Designing a minibinder for a bacterial Ig-like domain

The target is a bacterial Ig-like domain-containing protein, or possibly one domain of it.

Target sequence: MSTGEGSRDIRLTVDPESPSAGDPVVLVLTNHSNGPVGYNLCTSELERRADGAWRPVPSDRMCTMELRMLEPGAEARFDLALDPGMASGEYRYSTRIEVAGEASTVVSDAFNVG

Starting binder, 63 residues: NPNEPVYVIKLPSGEKVIFADEKQARQFLKENGYSEKEANKYTKEEYDEYSKKIKEFIKSLFQ

In silico complex, binder last:
Amino acid sequence: MSTGEGSRDIRLTVDPESPSAGDPVVLVLTNHSNGPVGYNLCTSELERRADGAWRPVPSDRMCTMELRMLEPGAEARFDLALDPGMASGEYRYSTRIEVAGEASTVVSDAFNVG
Amino acid sequence: NPNEPVYVIKLPSGEKVIFADEKQARQFLKENGYSEKEANKYTKEEYDEYSKKIKEFIKSLFQ
């Protein structure tokens, strides 16, 4: 017996859904679970689809070494900008989260640039 | 693995910001306008299995 929960209880989305190189974007982490979620959206990674795999895109963004707690039903937002010189391709964001002491990774839907 | 706490600062909004390192919690307070004398405005959470996992998680974000 399998429920559909887990994969949609905590979501990472990118706004707008189809950004262009150089655009401002907002990462949105939404907690539809019953417990608090530890996060640090500044540390989210941009990944590019290449050679059948998702590969991290290097970033020089500096982040405070902190953990924030996202309560049930809440959302967190983080503003950033895509590199105006980024290559055309398929991209996604991934972010690490903590739930009740257990680490996991949440990824956004893929989006195309260029 | 020593008996080290996590350091919790409760923002006026009610949101909690958690640090694995006292130095970083103190720095956060200084950057937000607290004097050196007030740099202890955080609560120490007693070390237990959960606090250990939180510290490991925070450190993993920066490796």

The site includes a target loop from Cys63 to Glu66, the strand from Leu67 to Met69, and a strand-loop-strand stretch from Arg96 to Ala103, along with Gly38, Asn40 and Thr43. Every structure and outcome here comes from computation, with nothing measured at the bench. In each round, a script mutates the best design so far, called the incumbent.

Round 1. Problem: What does Thr43Ile do in a binder loop? Solution: It is predicted to improve binding and joins the incumbent. Neither threonine nor isoleucine touches the target consistently, so the contacts leave the gain unexplained.

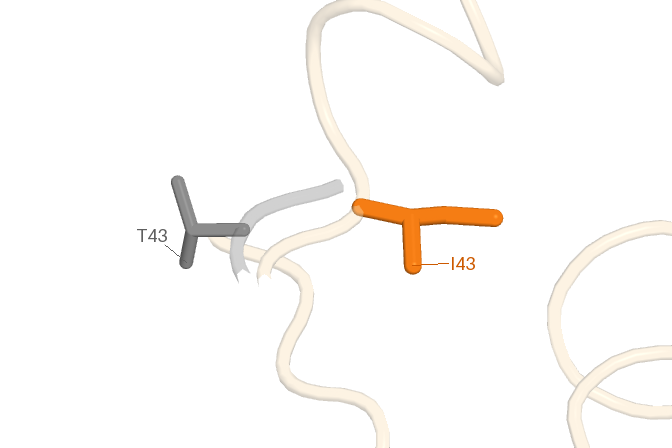
Binder Thr43Ile, with the old binder overlaid on the new pose and no target residue in range; close-ups show old side chains in gray, new ones in orange and target residues in blue. Throughout, dashed lines are the polar contacts of just the one model drawn; the text goes by what most predictions agree on, which may be fewer bonds.

Round 2. Problem: How does Ile54Gly, in the binder's third helix, fare? Solution: It is predicted to impair binding severely and is dropped. Isoleucine rests against target Leu67 and Glu98, which glycine hardly reaches. Binder Tyr50 and Lys53 also lose contacts with target Glu98, Gly101 and Glu102, although binder Leu61 gains target Thr43. Removing the side chain probably loosens the packing, and glycine may weaken the helix.

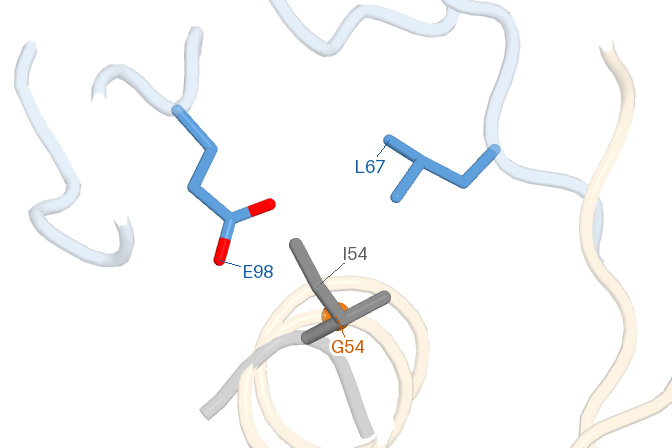
Ile54Gly beside target Leu67 and Glu98.

Round 3. Problem: What follows from Phe19His in the binder's second strand? Solution: The mutation is predicted to be harmless, but offers no gain and is not kept. Phenylalanine lies against target Met65 and Glu66, while histidine retains only Glu66. A smaller, more polar ring seems sufficient here.

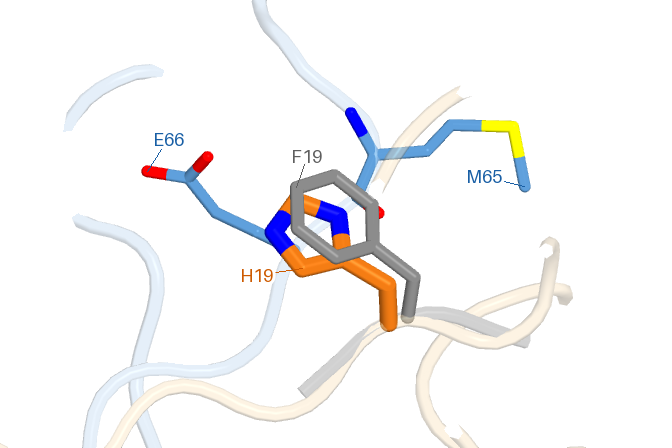
Phe19His beside target Met65 and Glu66.

Round 4. Problem: What happens with Gln24Thr in the binder's first helix, plus Ile58Val and Phe62Tyr in its third? Solution: By the model, this variant is much less likely to bind, so the incumbent stays. The binder shifts, and its residue 24 moves from target Met65 to Thr64. Valine only grazes Met65, where isoleucine covers Met65 and Leu67. Tyrosine loses phenylalanine's hold on target Thr43 and Cys63 through Met65. Poorer packing around Met65 is a plausible cause, but no single mutation can be blamed.

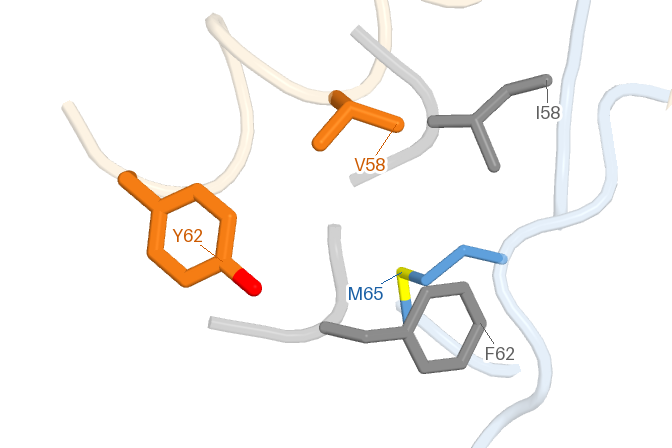
Phe62Tyr and Ile58Val near target Met65, with the old binder overlaid on the new pose.

Round 5. Problem: Consider Lys16Asp and Phe19Asn in the binder's second strand, with Ser60Phe in its third helix. What results? Solution: The set is predicted to be very harmful and is discarded. In the incumbent, Lys16 brushes target Leu67 through Met69, Phe19 lies on Met65 and Glu66, and Ser60 hydrogen-bonds to Arg96. The variant cannot be placed reliably on the target, so its contacts cannot reveal which mutation matters.

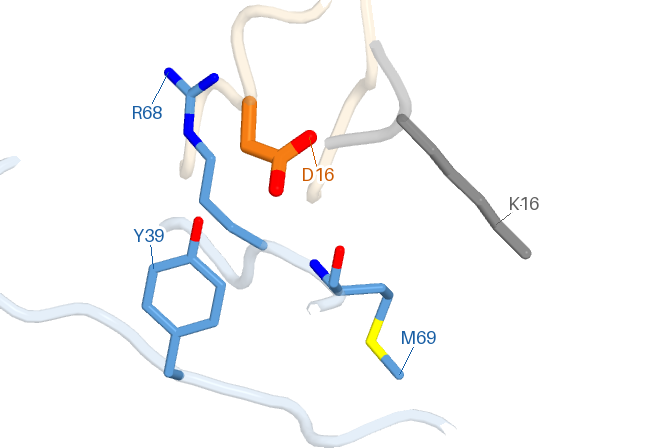
Lys16Asp near target Tyr39, Arg68 and Met69, with the variant overlaid on the earlier pose.

Round 6. Problem: How do Leu61Phe and Phe62Tyr fare together at the end of the binder's third helix? Solution: Predicted binding is about unchanged, and the incumbent stands. Binder residue 61 trades target Arg96 for Asn40, Thr43 and Met65, while residue 62 keeps only Met65. Binder Phe19 and Gln24 lose Met65. The new phenylalanine may compensate by covering some of the surface that residue 62 vacates.

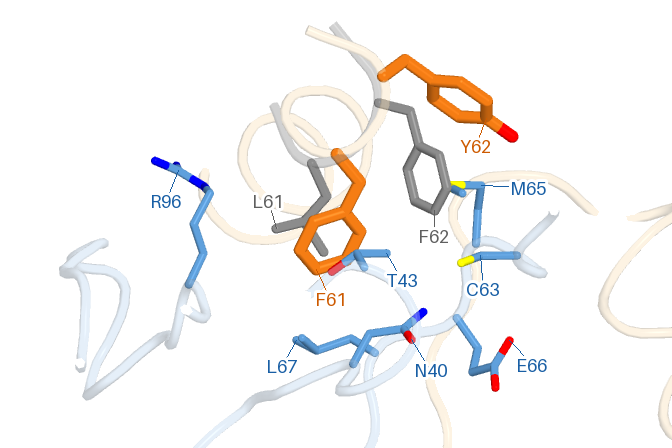
Leu61Phe and Phe62Tyr with target residues including Asn40, Thr43, Met65 and Arg96.

Round 7. Problem: What comes of Leu11Asp in the binder's first strand and Gln24Glu in its first helix? Solution: The pair is predicted to be helpful, and both are carried forward. Leucine has no lasting target contact, whereas aspartate forms a salt bridge with target Arg68. Residue 24 stays against target Met65. Binder Glu15 gains contacts with target Tyr39 and Arg68, though binder Phe19 loses Met65 and Tyr50 loses its hydrogen bond to Glu98. Charge pairing with Arg68 is a reasonable explanation, but neither mutation is tested alone.

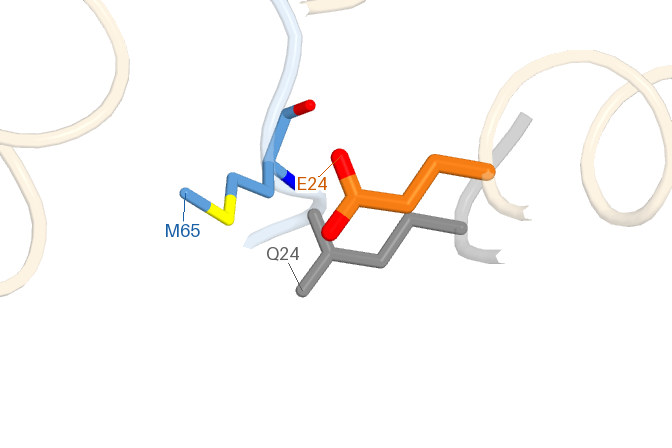
Gln24Glu beside target Met65.

Round 8. Problem: What is the effect of Asp21Glu and Glu49Lys in binder loops, with Lys23Glu in the first helix? Solution: Together they are predicted to impair binding and are set aside. None of these positions holds a target contact before or after. The two charge reversals might act indirectly, but the contacts give no explanation.

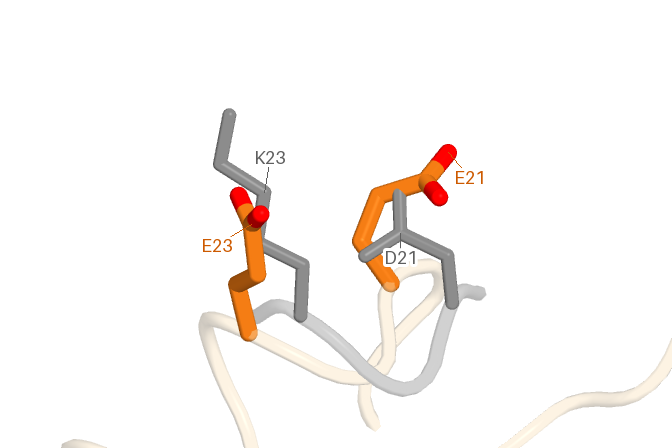
Asp21Glu and Lys23Glu, with no target residue near enough to draw.

Round 9. Problem: And Ala39Ile, in the binder's second helix? Solution: The variant is less likely to bind, by the model, so alanine stays. Neither side chain engages the target steadily. The branched isoleucine might disturb the binder's own packing, though that is conjecture.

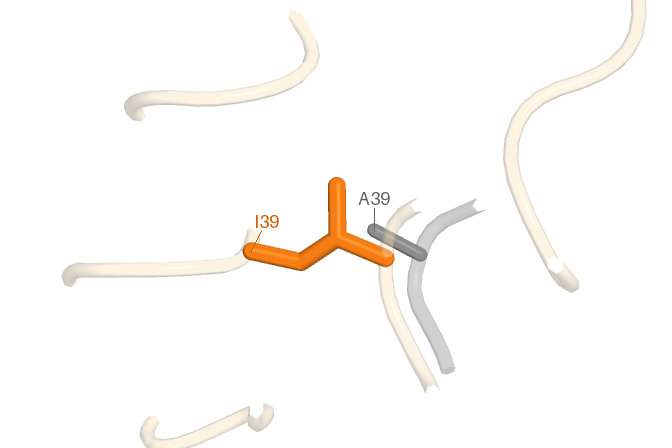
Binder Ala39Ile, with no target residue in range.

Round 10. Problem: What does Ser60Leu do in the binder's third helix? Solution: It is predicted to impair binding greatly and is rejected. Serine hydrogen-bonds to target Arg96, and with leucine no dependable pose emerges. Leucine is larger and lacks the hydroxyl, so crowding, the lost bond or both may be responsible. Ser60Phe in round 5 fits the same reading.

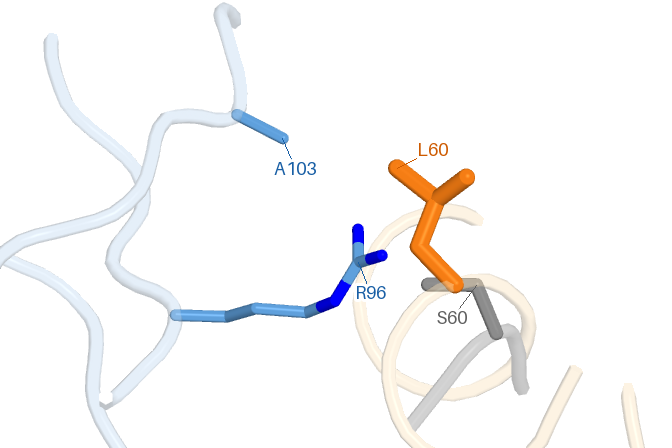
Ser60Leu near target Arg96 and Ala103.

Round 11. Problem: How does Val17Trp in the binder's second strand combine with Ile54Asn and Phe62Tyr in its third helix? Solution: The trio is predicted to be highly harmful, leaving the incumbent in place. Beforehand, Val17 sits against target Glu66 and Arg68, Ile54 skims Leu67 and Glu98, and Phe62 covers Thr43 and Cys63 through Met65. The variant's placement is too uncertain to interpret. Added bulk at 17 or polarity at 54 and 62 could each contribute.

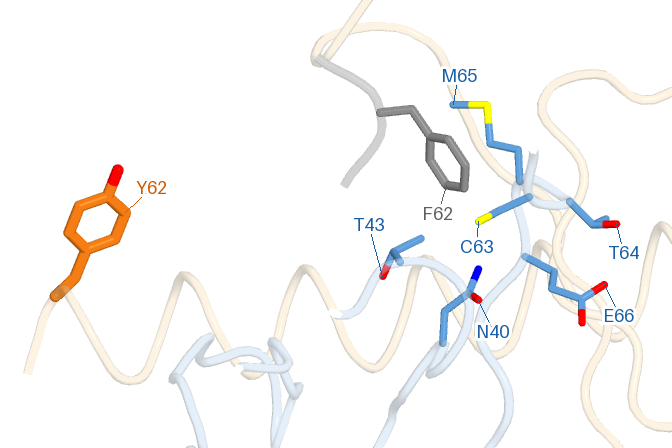
Phe62Tyr near target Thr43 and Cys63 through Glu66, with the variant overlaid on the earlier pose.

Round 12. Problem: What about Asp21Glu and Asp48Ile in binder loops, with Asn40Asp in the second helix? Solution: This variant is more likely to bind, by the model, and becomes the incumbent. The mutated positions have no regular target contact in either design. Elsewhere, binder Ile18 gains packing on target Leu67 and Phe19 on Thr64 and Met65, while Glu15 loses its contacts with Tyr39 and its packing on Arg68. The binder's second strand may be seated better, but no one mutation earns the credit. Asp21Glu also appears in round 8, with the opposite result.

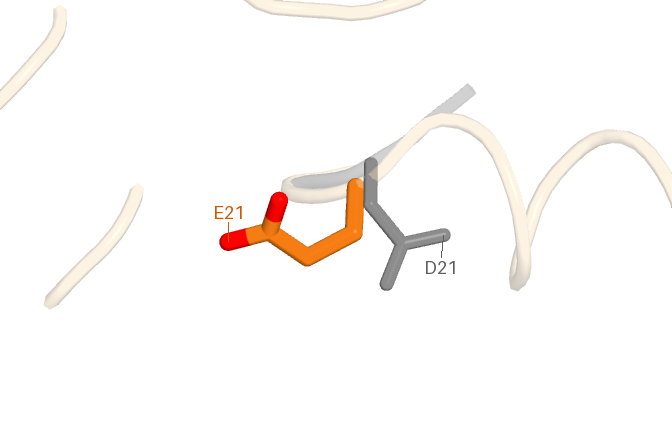
Asp21Glu, with no target residue close enough to show.

Round 13. Problem: How does Ile54Val fare in the binder's third helix? Solution: The model finds it essentially neutral, and isoleucine is retained. Both side chains rest on target Glu98. Compared with glycine in round 2, valine apparently supplies enough nonpolar bulk to support this part of the interface.

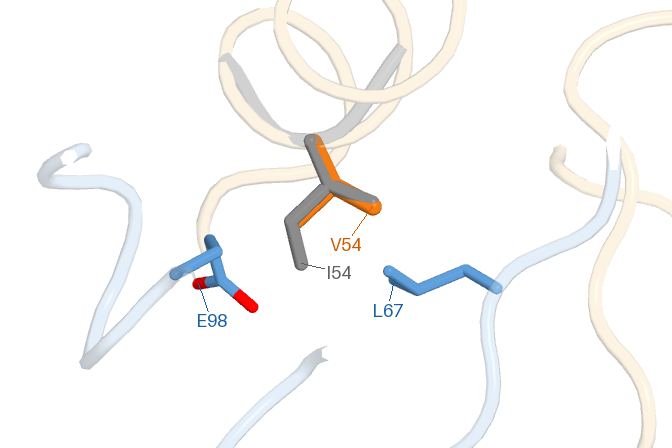
Ile54Val near target Leu67 and Glu98.

Round 14. Problem: What does Phe28Tyr change in the binder's first helix? Solution: It is predicted to be harmless, without displacing the incumbent. Phenylalanine leans on target Thr64, while tyrosine makes only glancing contact with Thr64, Glu66 and Arg68. These polar surroundings may accommodate the hydroxyl without rewarding it.

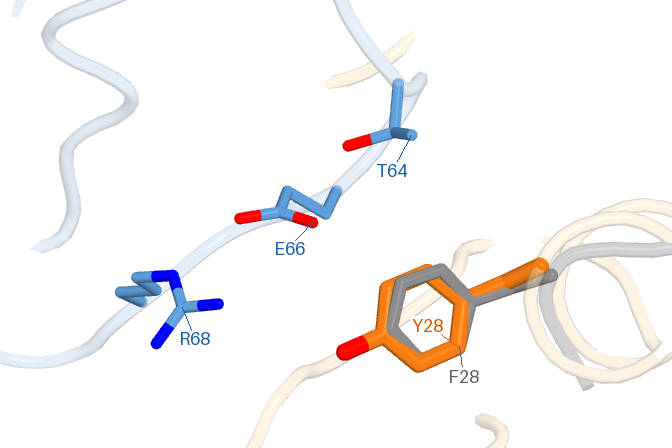
Phe28Tyr near target Thr64, Glu66 and Arg68.

Round 15. Problem: What does Phe57Tyr change in the binder's third helix? Solution: It is predicted to impair binding sharply, so phenylalanine remains. The original ring nestles among target Leu67, Arg96, Ile97, Glu98 and Ala103. Tyrosine loses Arg96 and hydrogen-bonds to the Ile97 backbone. Binder Glu15 and Lys16 gain hydrogen bonds to target Tyr39 and Met69, but Ile18 loses packing on Leu67 and Phe19 on Thr64 and Met65. Fitting the hydroxyl may displace the binder, costing more than the new bonds return.

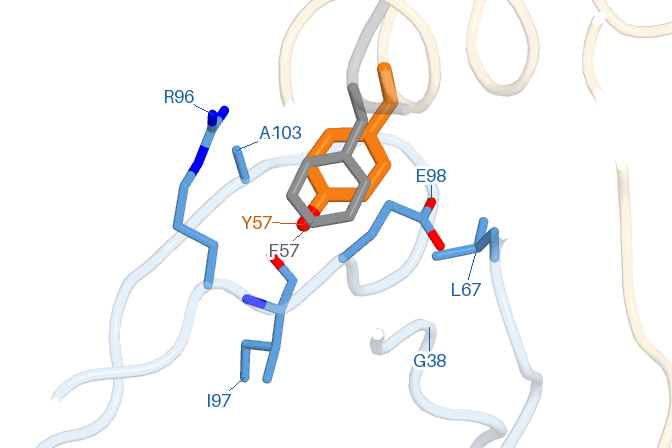
Phe57Tyr among target Gly38, Leu67, Arg96, Ile97, Glu98 and Ala103.

Round 16. Problem: What results from Pro2Leu near the binder's N-terminus, with Ile54Phe and Phe62Leu in its third helix? Solution: By the model, binding becomes far less likely, and the mutations are dropped. In the incumbent, Pro2 has no stable target contact, Ile54 meets target Glu98, and Phe62 covers Thr43 and Cys63 through Met65. No trustworthy pose is found for the variant. Crowding at 54 or losing the ring at 62 are possible causes that this round cannot separate.

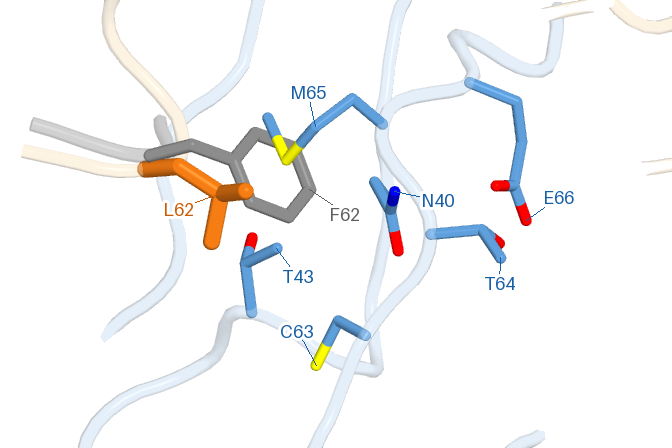
Phe62Leu near target Asn40, Thr43 and Cys63 through Glu66.

The best design overall comes from round 12 and carries Leu11Asp, Asp21Glu, Gln24Glu, Asn40Asp, Thr43Ile and Asp48Ile. It is predicted to bind far better than the starting design, with a confidently modelled interface.

Final sequence: NPNEPVYVIKDPSGEKVIFAEEKEARQFLKENGYSEKEADKYIKEEYIEYSKKIKEFIKSLFQ

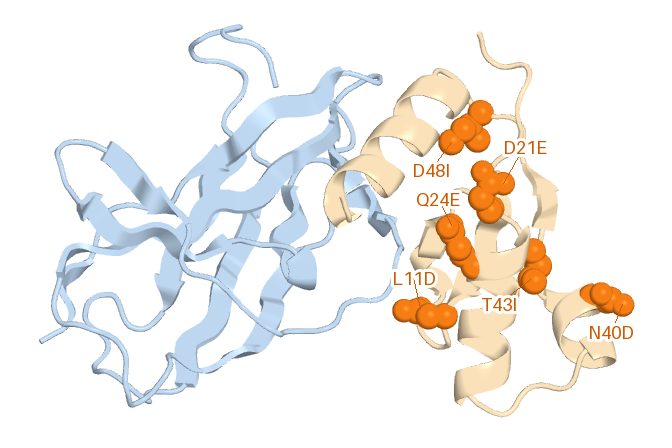
The final complex, with the target pale blue, the binder pale orange and side chains that differ from the start as orange spheres.

The predictions favor a binder that meets this target with a strand and a helix. On the strand side, binder Ile18 pairs its backbone with target Leu67, Val17 and Phe19 lie along the Thr64 to Glu66 loop, and the acidic Asp11 and Glu15 pair with Arg68. Histidine is tolerated at binder position 19, as is tyrosine at 28 in the first helix.

In the third helix, the clearest predicted preferences are phenylalanine at 57, serine at 60 facing target Arg96, and isoleucine or valine at 54 against Glu98. Binder Ile58, Leu61 and Phe62 extend the nonpolar face, and Lys53 pairs with target Glu102. Phe62 is the cautious choice, since tyrosine is tolerated there only alongside Leu61Phe. The predictions argue against glycine at 54, a ring hydroxyl at 57 and a bulky nonpolar residue at 60. Positions away from the target also affect predicted binding, with isoleucine favored at binder 43 and disfavored at 39, for reasons the contacts do not reveal.